# Tuning a minibinder against UPF0122 protein GXZ07_06170

The target is UPF0122 protein GXZ07_06170, from Bacillota.

Target sequence: MLEKVNRINFLIDFYDQLLTKKQKNIMEMYYKENLSLGEIADQLNITRQAVHDILSRAVGALERWEAKLKLYEAYLQRKKEGQEILDILANSELTPHDLERICNIVRRVLLDS

Starting binder sequence: MKIDSDEETKKKLVEVFLSFLRENPNKKEVKEAMINYFKKYIEFQKEFAKESVKALKAGPSASSEVYKKFRKLEIKRLFDFVQKLKELQ

This is the structural model for those sequences.
């Protein structure tokens, strides 16, 4: 699923420093460079099963860190809030209702976080 | 202006910002400045998250330093933005 791949790519961006060097390299080959398990296995001279096992353990580690820290979840909330403001500002004319929405979002985003 | 806390400074800056928006809701230059500010705000949140992970490896003191640094950066970014709005008057 495209949404799951996007999630894993963001988790790599946030948490890759917490992976081993081998895990980070194989994750980047698979998720960022789109190499197949076979291509990675050939390039690193290991089995396809070993590549699969390393990827599986790496994804599990990223998800466990996200479960604890929720940095991606928090980022998604901040991004959603910022994007809501940008979407309202994209209107050619701000109505009084649009203005009230922007003010409420701005106060929440900048003062309550 | 002499303010005893970063939170009070940030609150005053936000109120100045909202005052400008209310008086000039459809002024093109104000909308463009806001768009630019909030695009960079989204990137700023991503950078804060990444630095927070990096600081975890260095320990709680490093985590506190990252938080303090990013709060000061947030206030500076907001201050610069508000000054830009004042120049558009």
């Amino acid at each position: 699923m495209l949404e799951k791949v996007n999630r894993i790519n963001f988790l790599i961006d946030f948490y890759d420093q917490l992976l081993t060097k081998k895990q980070k390299n194989i994750m980047e080959m698979y998720y960022k460079e789109n190499l197949s398990l076979g291509e990675i296995a050939d390039q690193l001279n290991i089995t396809r099963q070993a590549v699969h096992d390393i990827l599986s353990r790496a994804v599990g580690a990223l998800e466990r860190w996200e479960a604890k820290l929720k940095l991606y979840e928090a980022y998604l909330q901040r991004k959603k809030e910022g994007q809501e403001i940008l979407d309202i500002l994209a209107n050619s004319e701000l109505t009084p209702h649009d203005l009230e929405r922007i003010c409420n979002i701005v106060r929440r985003v900048l003062l309550d976080s | 202006m002499k303010i005893d806390s970063d939170e009070e400074t940030k609150k005053k800056l936000v109120e100045v910002f909202l005052s400008f928006l209310r008086e000039n809701p459809n002024k093109k230059e104000v909308k463009e400045a806001m768009i630019n500010y909030f695009k960079k705000y989204i990137e700023f949140q991503k950078e804060f998250a990444k630095e927070s992970v990096k600081a975890l490896k260095a320990g709680p003191s490093a985590s506190s330093e990252v938080y303090k640094k990013f709060r000061k950066l947030e206030i500076k970014r907001l201050f610069d933005f508000v000054q830009k709005l004042k120049e558009l008057q």

Every structure and binding outcome here comes from computation rather than experiment.

## 1. Lys54Arg + Glu74Pro

Does Lys54Arg + Glu74Pro help or harm predicted binding? Neither, really, so the starting design remains the current lead. In the binder's helix 2, Arg54 rests against target Gln17 just as lysine does. In helix 3, Glu74 only grazes target Leu110, so proline has little contact to give up.

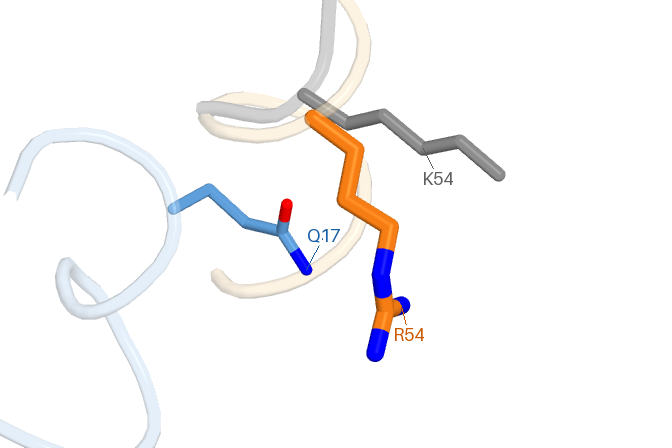
Lys54Arg beside target Gln17, with the old side chain gray, the new one orange and the target blue. Each close-up shows one of several predicted models, with close polar atoms joined by dashes; only those that persist from model to model count as bonds in the text.

## 2. Lys46Glu + Lys57Arg

If we make Lys46Glu + Lys57Arg, do we lose predicted affinity? No, it is roughly kept, and the lead stands. Reversing the charge at binder position 46 removes a salt bridge to target Asp13 and packing against Phe14, leaving Tyr75. Arg57 still touches target Gln17 but loses the backbone hydrogen bond and Leu18. These helix 2 interactions seem dispensable here.

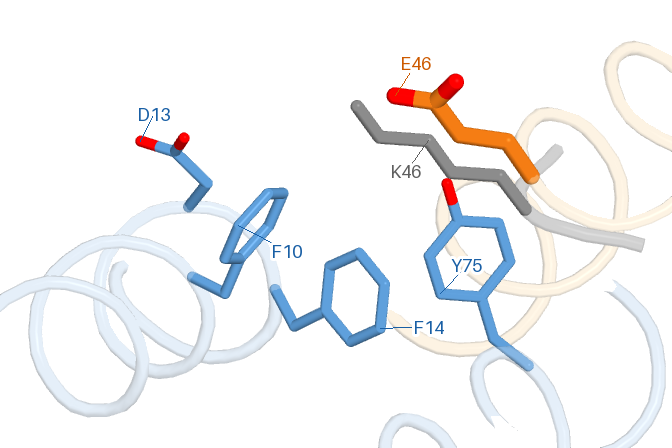
Lys46Glu with target Phe10, Asp13, Phe14 and Tyr75.

## 3. Val14His + Arg22Lys

Does Val14His + Arg22Lys affect modelled binding? It doesn't appear to, and neither helix 1 mutation is kept. His14 covers target Leu110 and Leu111 as valine does, while Lys22, like arginine, leaves a positive charge near target Arg107.

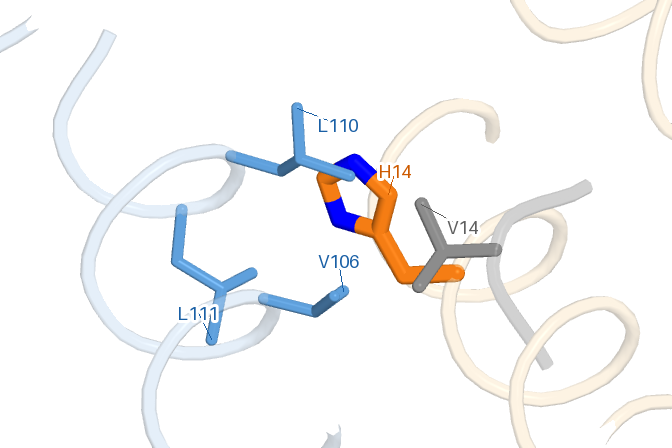
Val14His with target Val106, Leu110 and Leu111.

## 4. Glu8Lys + Leu73Glu

Does the Glu8Lys + Leu73Glu variant weaken or strengthen the predicted association? It does neither, leaving the lead unchanged. Binder positions 8 and 73, in helices 1 and 3, make no lasting contact with the target before or after, which probably explains their tolerance.

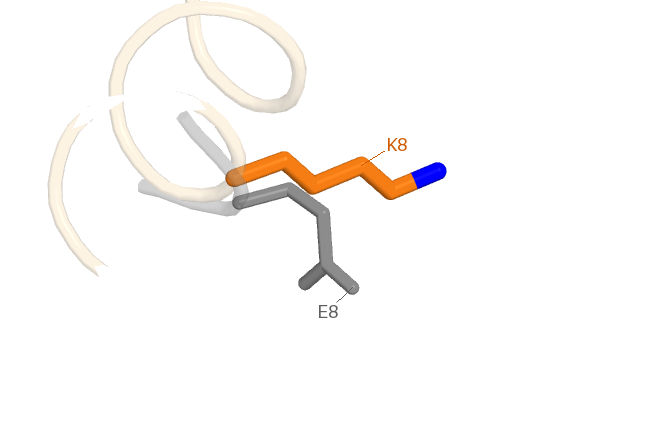
Glu8Lys, with no target residue near enough to draw.

## 5. Leu18Tyr + Phe38Tyr

Does Leu18Tyr + Phe38Tyr help or harm? It harms predicted binding greatly and is dropped. Binder Leu18, in helix 1, spans target Cys103, Val106 and Arg107, whereas tyrosine keeps only Cys103. In helix 2, Tyr38 retains target Ile85 and Val106 but loses Leu86. Extra bulk and hydroxyl groups may fit this largely nonpolar surface poorly, though either mutation could be responsible.

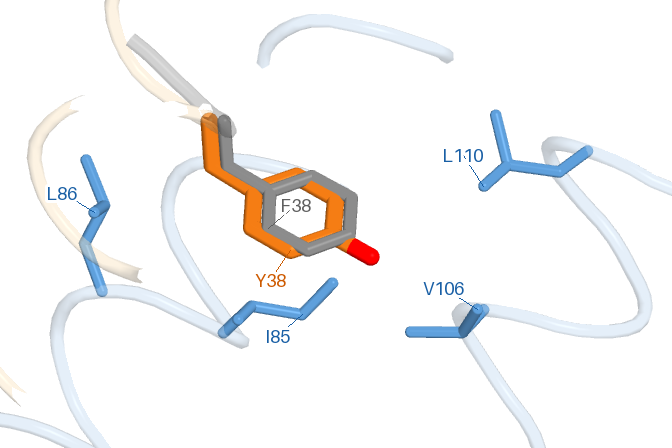
Phe38Tyr with target Ile85, Leu86, Val106 and Leu110.

## 6. Glu15Asp + Lys31Leu

If we make Glu15Asp + Lys31Leu, do we lose computed affinity? Yes, it falls, so the lead stays. Binder Asp15 preserves the salt bridge to target Arg107. Lys31, in helix 2, lies against target Leu89 and hydrogen-bonds to the Asn91 backbone. A leucine side chain cannot make that bond and only brushes Leu89 and Leu94, a plausible source of the loss.

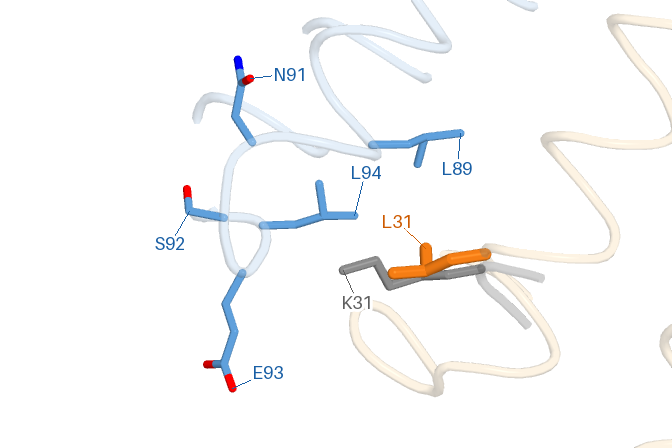
Lys31Leu with target Leu89, Asn91 and Leu94.

## 7. Tyr37Trp + Val53Thr + Leu56Glu

Does Tyr37Trp + Val53Thr + Leu56Glu make a difference? It seems to: predicted binding weakens, and the variant is set aside. Yet helix 2 gains contacts. Trp37 settles onto target Leu110, Thr53 adds a hydrogen bond to the target's Phe14 backbone, and Glu56 reaches target Trp65 as well as Leu69. Placing polar groups against hydrophobic residues may cost more than these contacts return.

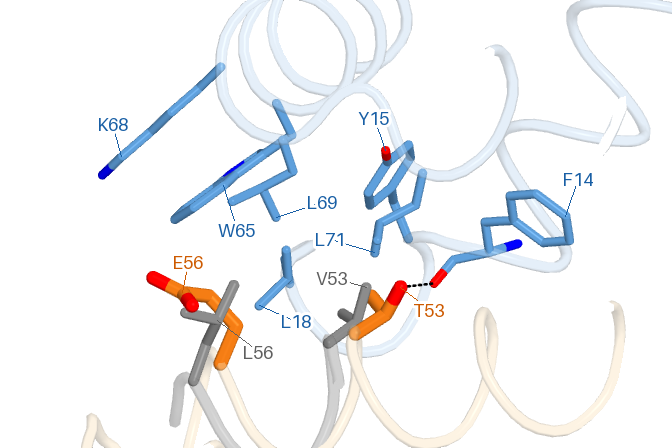
Val53Thr and Leu56Glu with target Phe14, Tyr15, Leu18, Trp65 and Leu69.

## 8. Lys10Ile + Phe38Asp

Does Lys10Ile + Phe38Asp weaken or strengthen the modelled association? It weakens it, so neither mutation is kept. In helix 1, Ile10 loses lysine's hydrogen bond to the target's Leu110 backbone. Asp38 gives up the ring's packing against target Ile85, Leu86 and Val106, a greasy patch that probably disfavors a short, charged side chain.

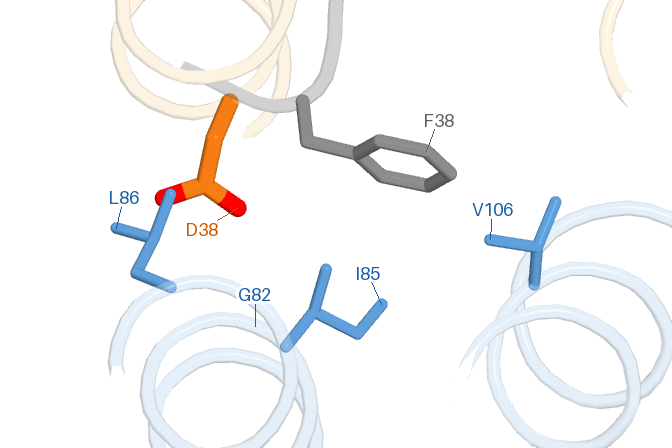
Phe38Asp with target Gly82, Ile85, Leu86 and Val106.

## 9. Asn26Glu + Phe38Met

Does Asn26Glu + Phe38Met help or harm? It helps predicted binding, and this variant becomes the current lead. Met38 keeps target Val106 and trades Ile85 and Leu86 for Val109 and Leu110. In the binder's loop, Glu26 loses asparagine's hydrogen bonds to target Glu93 and Leu94. Elsewhere, binder Phe17 reaches target Leu110, and Arg22 forms a salt bridge with target Glu100. Flexible, nonpolar methionine may let the helices seat better, but neither mutation is tested alone.

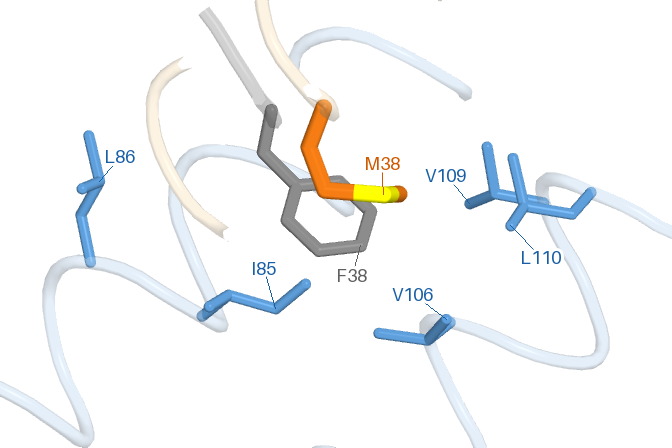
Phe38Met with target Ile85, Leu86, Val106, Val109 and Leu110.

## 10. Tyr37Phe + Tyr41Val

If we add Tyr37Phe + Tyr41Val, do we lose predicted affinity? Yes, it falls below that of the current lead, which stays. Binder Phe37 preserves the contact with target Leu110, but Val41 touches only Leu110 where tyrosine also covers Val109. Valine's shorter reach and weaker preference for helices may both matter.

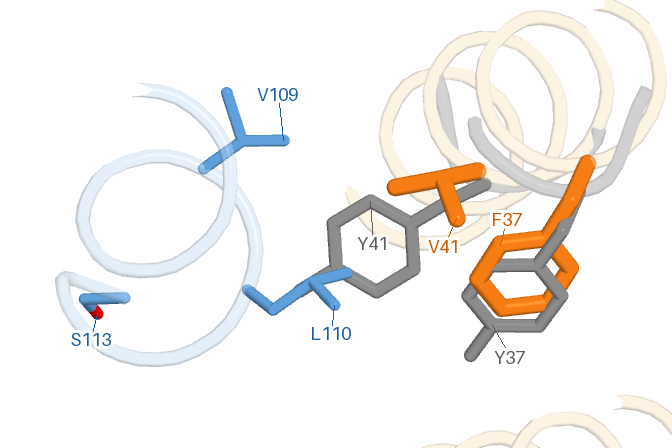
Tyr41Val and Tyr37Phe with target Val109, Leu110 and Ser113.

## 11. Arg22Leu + Phe81Leu

Does Arg22Leu + Phe81Leu affect computed binding? Apparently so: it weakens, and the pair is dropped. Binder Leu22 still meets target Leu99 and Cys103 and avoids the like charge of Arg107, but forfeits the Glu100 salt bridge, which may be the greater effect. Position 81, in helix 3, has no stable target contact either way, though it could influence the binder's fold.

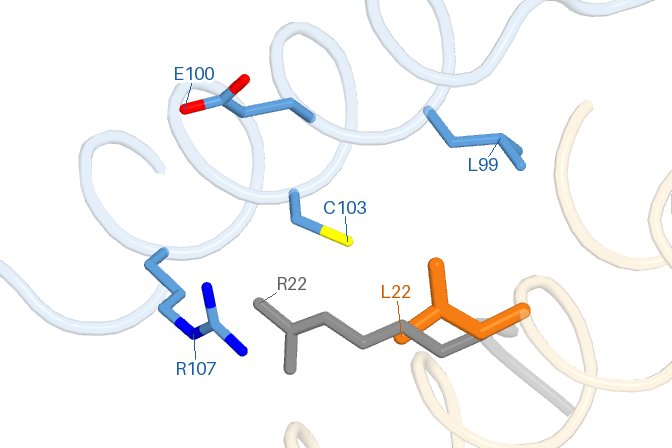
Arg22Leu with target Leu99, Glu100, Cys103 and Arg107.

## 12. Phe17Leu + Gln45Asp + Lys54His

Does Phe17Leu + Gln45Asp + Lys54His weaken or strengthen the predicted association? It weakens it, and the lead holds. Asp45 gains a salt bridge to target Arg78, and His54 a hydrogen bond to target Gln17. However, binder Leu17 only skims target Val106 and Leu110, where phenylalanine sits snugly. The polar gains may not repay the lost hydrophobic packing.

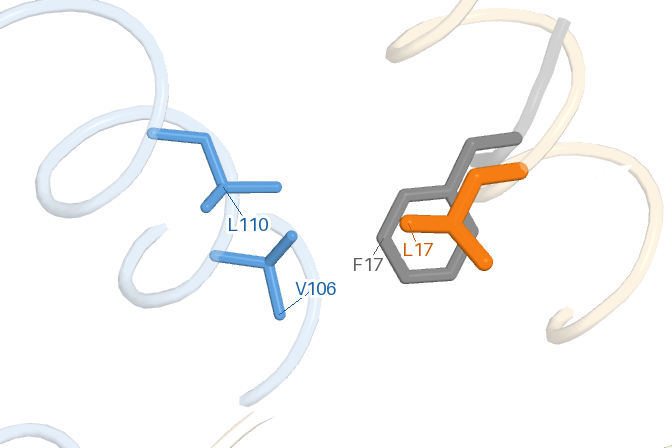
Phe17Leu with target Val106 and Leu110.

## 13. Lys46Met + Lys57Glu

Does Lys46Met + Lys57Glu help or harm? It harms modelled binding and is discarded. Met46 keeps target Tyr75 but loses Phe10 and Phe14, while Glu57 loses the backbone hydrogen bond to target Gln17 and hardly reaches it. Variant 2 tolerates similar losses, so contacts alone don't explain this result.

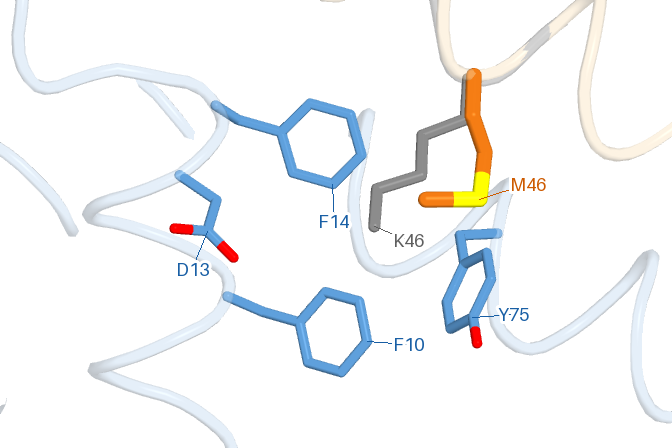
Lys46Met with target Phe10, Asp13, Phe14 and Tyr75.

## 14. Glu26Leu + Val53Leu

If we make Glu26Leu + Val53Leu, do we lose predicted affinity? Yes, it falls steeply, and the lead is unchanged. Binder position 26 stays at the fringe, near target Leu94. Val53 nestles against target Tyr15 and Leu18, whereas leucine exchanges Leu18 for Gln17 and Leu71, perhaps fitting less well. Binder Arg22 also loses its salt bridge to target Glu100.

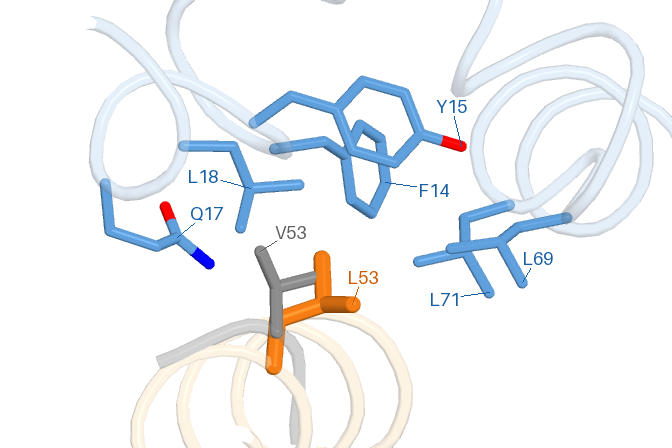
Val53Leu with target Tyr15, Gln17, Leu18 and Leu71.

## 15. Gln45Pro + Lys46Tyr

Does Gln45Pro + Lys46Tyr affect modelled binding? It doesn't appear to, so the lead stays. Pro45 presses against target Tyr75 and Arg78, where glutamine makes little contact, but Tyr46 keeps only target Phe14 among lysine's partners. Binder Glu15 also loses its salt bridge to target Arg107. The gains and losses may cancel.

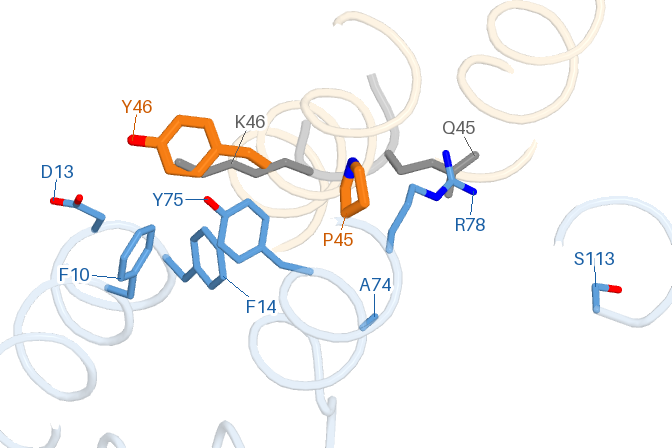
Lys46Tyr and Gln45Pro with target Phe10, Phe14, Tyr75 and Arg78.

## 16. Val14Thr + Leu21Glu + Val53Ile

Does Val14Thr + Leu21Glu + Val53Ile weaken or strengthen the predicted association? It weakens it severely and is dropped. In the lead, Val14 touches target Leu110 and Leu111, Leu21 touches target Leu99, and Val53 touches target Tyr15 and Leu18. The variant cannot be placed reliably on the target, so its contacts are unknown. Charge at 21 or bulk at 53 are possible causes.

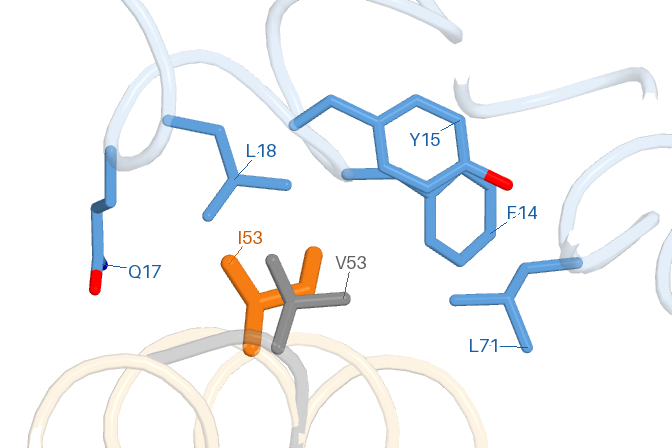
Val53Ile, overlaid on the lead's pose, with target Phe14, Tyr15 and Leu18.

## 17. Glu15Gln + Lys50Asn + Lys57Tyr

Does Glu15Gln + Lys50Asn + Lys57Tyr help or harm? It harms predicted binding and is not kept. Neutral Gln15 loses the salt bridge to target Arg107, and the shorter Asn50 draws back from target Asp13 and Phe14. Tyr57 adds packing and a backbone hydrogen bond at target Leu18, apparently too little to compensate.

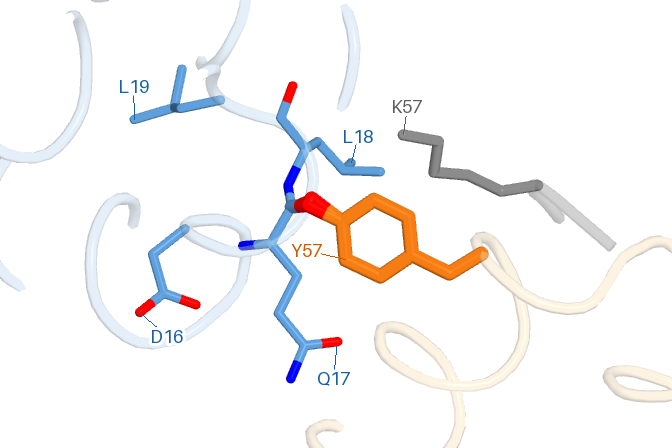
Lys57Tyr with target Asp16, Gln17, Leu18 and Leu19.

## 18. Ile35Val + Ile42Phe + Lys46Tyr

If we make Ile35Val + Ile42Phe + Lys46Tyr, do we lose predicted affinity? No, we gain it, and this variant becomes the current lead. Val35 keeps target Leu86 but releases Leu89. Phe42 retains target Arg78 and swaps Tyr75 and Lys79 for Gly82 and Val109. Tyr46 covers target Phe10, Phe14 and Tyr75, as lysine does, and hydrogen-bonds to Asp13, which also gains a salt bridge from binder Lys50.

A ring with a hydroxyl plausibly suits an aromatic patch edged by an acid. Still, Lys46Tyr brings no net gain in variant 15, so the credit belongs to the combination.

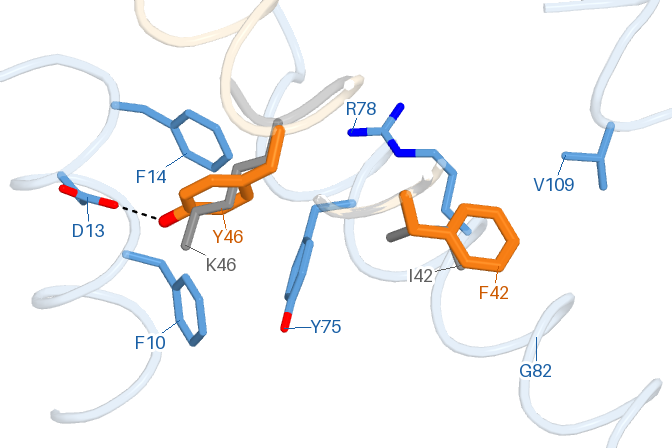
Lys46Tyr and Ile42Phe with target Phe10, Asp13, Phe14, Tyr75, Arg78, Gly82 and Val109.

## The resulting design

The best design in these predictions carries Asn26Glu + Ile35Val + Phe38Met + Ile42Phe + Lys46Tyr, and its interface is modelled with confidence.

Final binder sequence: MKIDSDEETKKKLVEVFLSFLRENPEKKEVKEAMVNYMKKYFEFQYEFAKESVKALKAGPSASSEVYKKFRKLEIKRLFDFVQKLKELQ

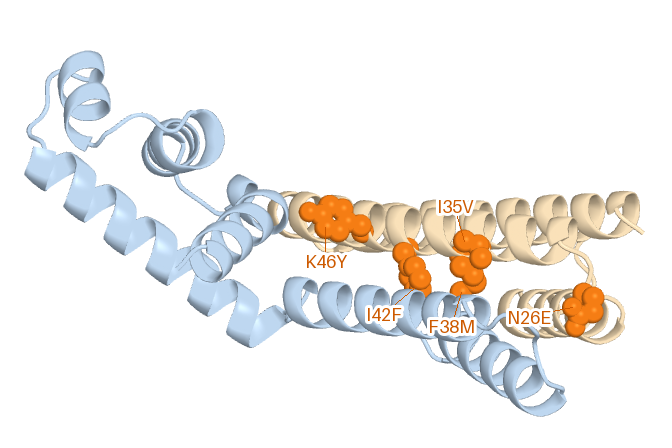
The final complex, with the target pale blue, the binder pale orange and the mutated side chains as orange spheres.

## What this target wants

In binder helix 1, the predictions favor nonpolar Val14, Phe17, Leu18 and Leu21 along target Cys103, Val106, Leu110 and Leu111. Around them, binder Glu15 and Arg22 pair with target Arg107 and Glu100, and Lys10 hydrogen-bonds to the target's backbone.

In helix 2, they favor flexible Met38 and aromatic Tyr41 and Phe42 around target Val109, Tyr46 and Lys50 at target Asp13 and Phe14, and compact Val53 against target Tyr15 and Leu18.

They disfavor variants with tyrosine or aspartate at binder position 38, tyrosine at 18, smaller side chains at 17 or 41, leucine at 22 or 31, glutamate at 21, or any tested replacement for Val53. Because every variant combines mutations, these preferences for individual positions remain inferences.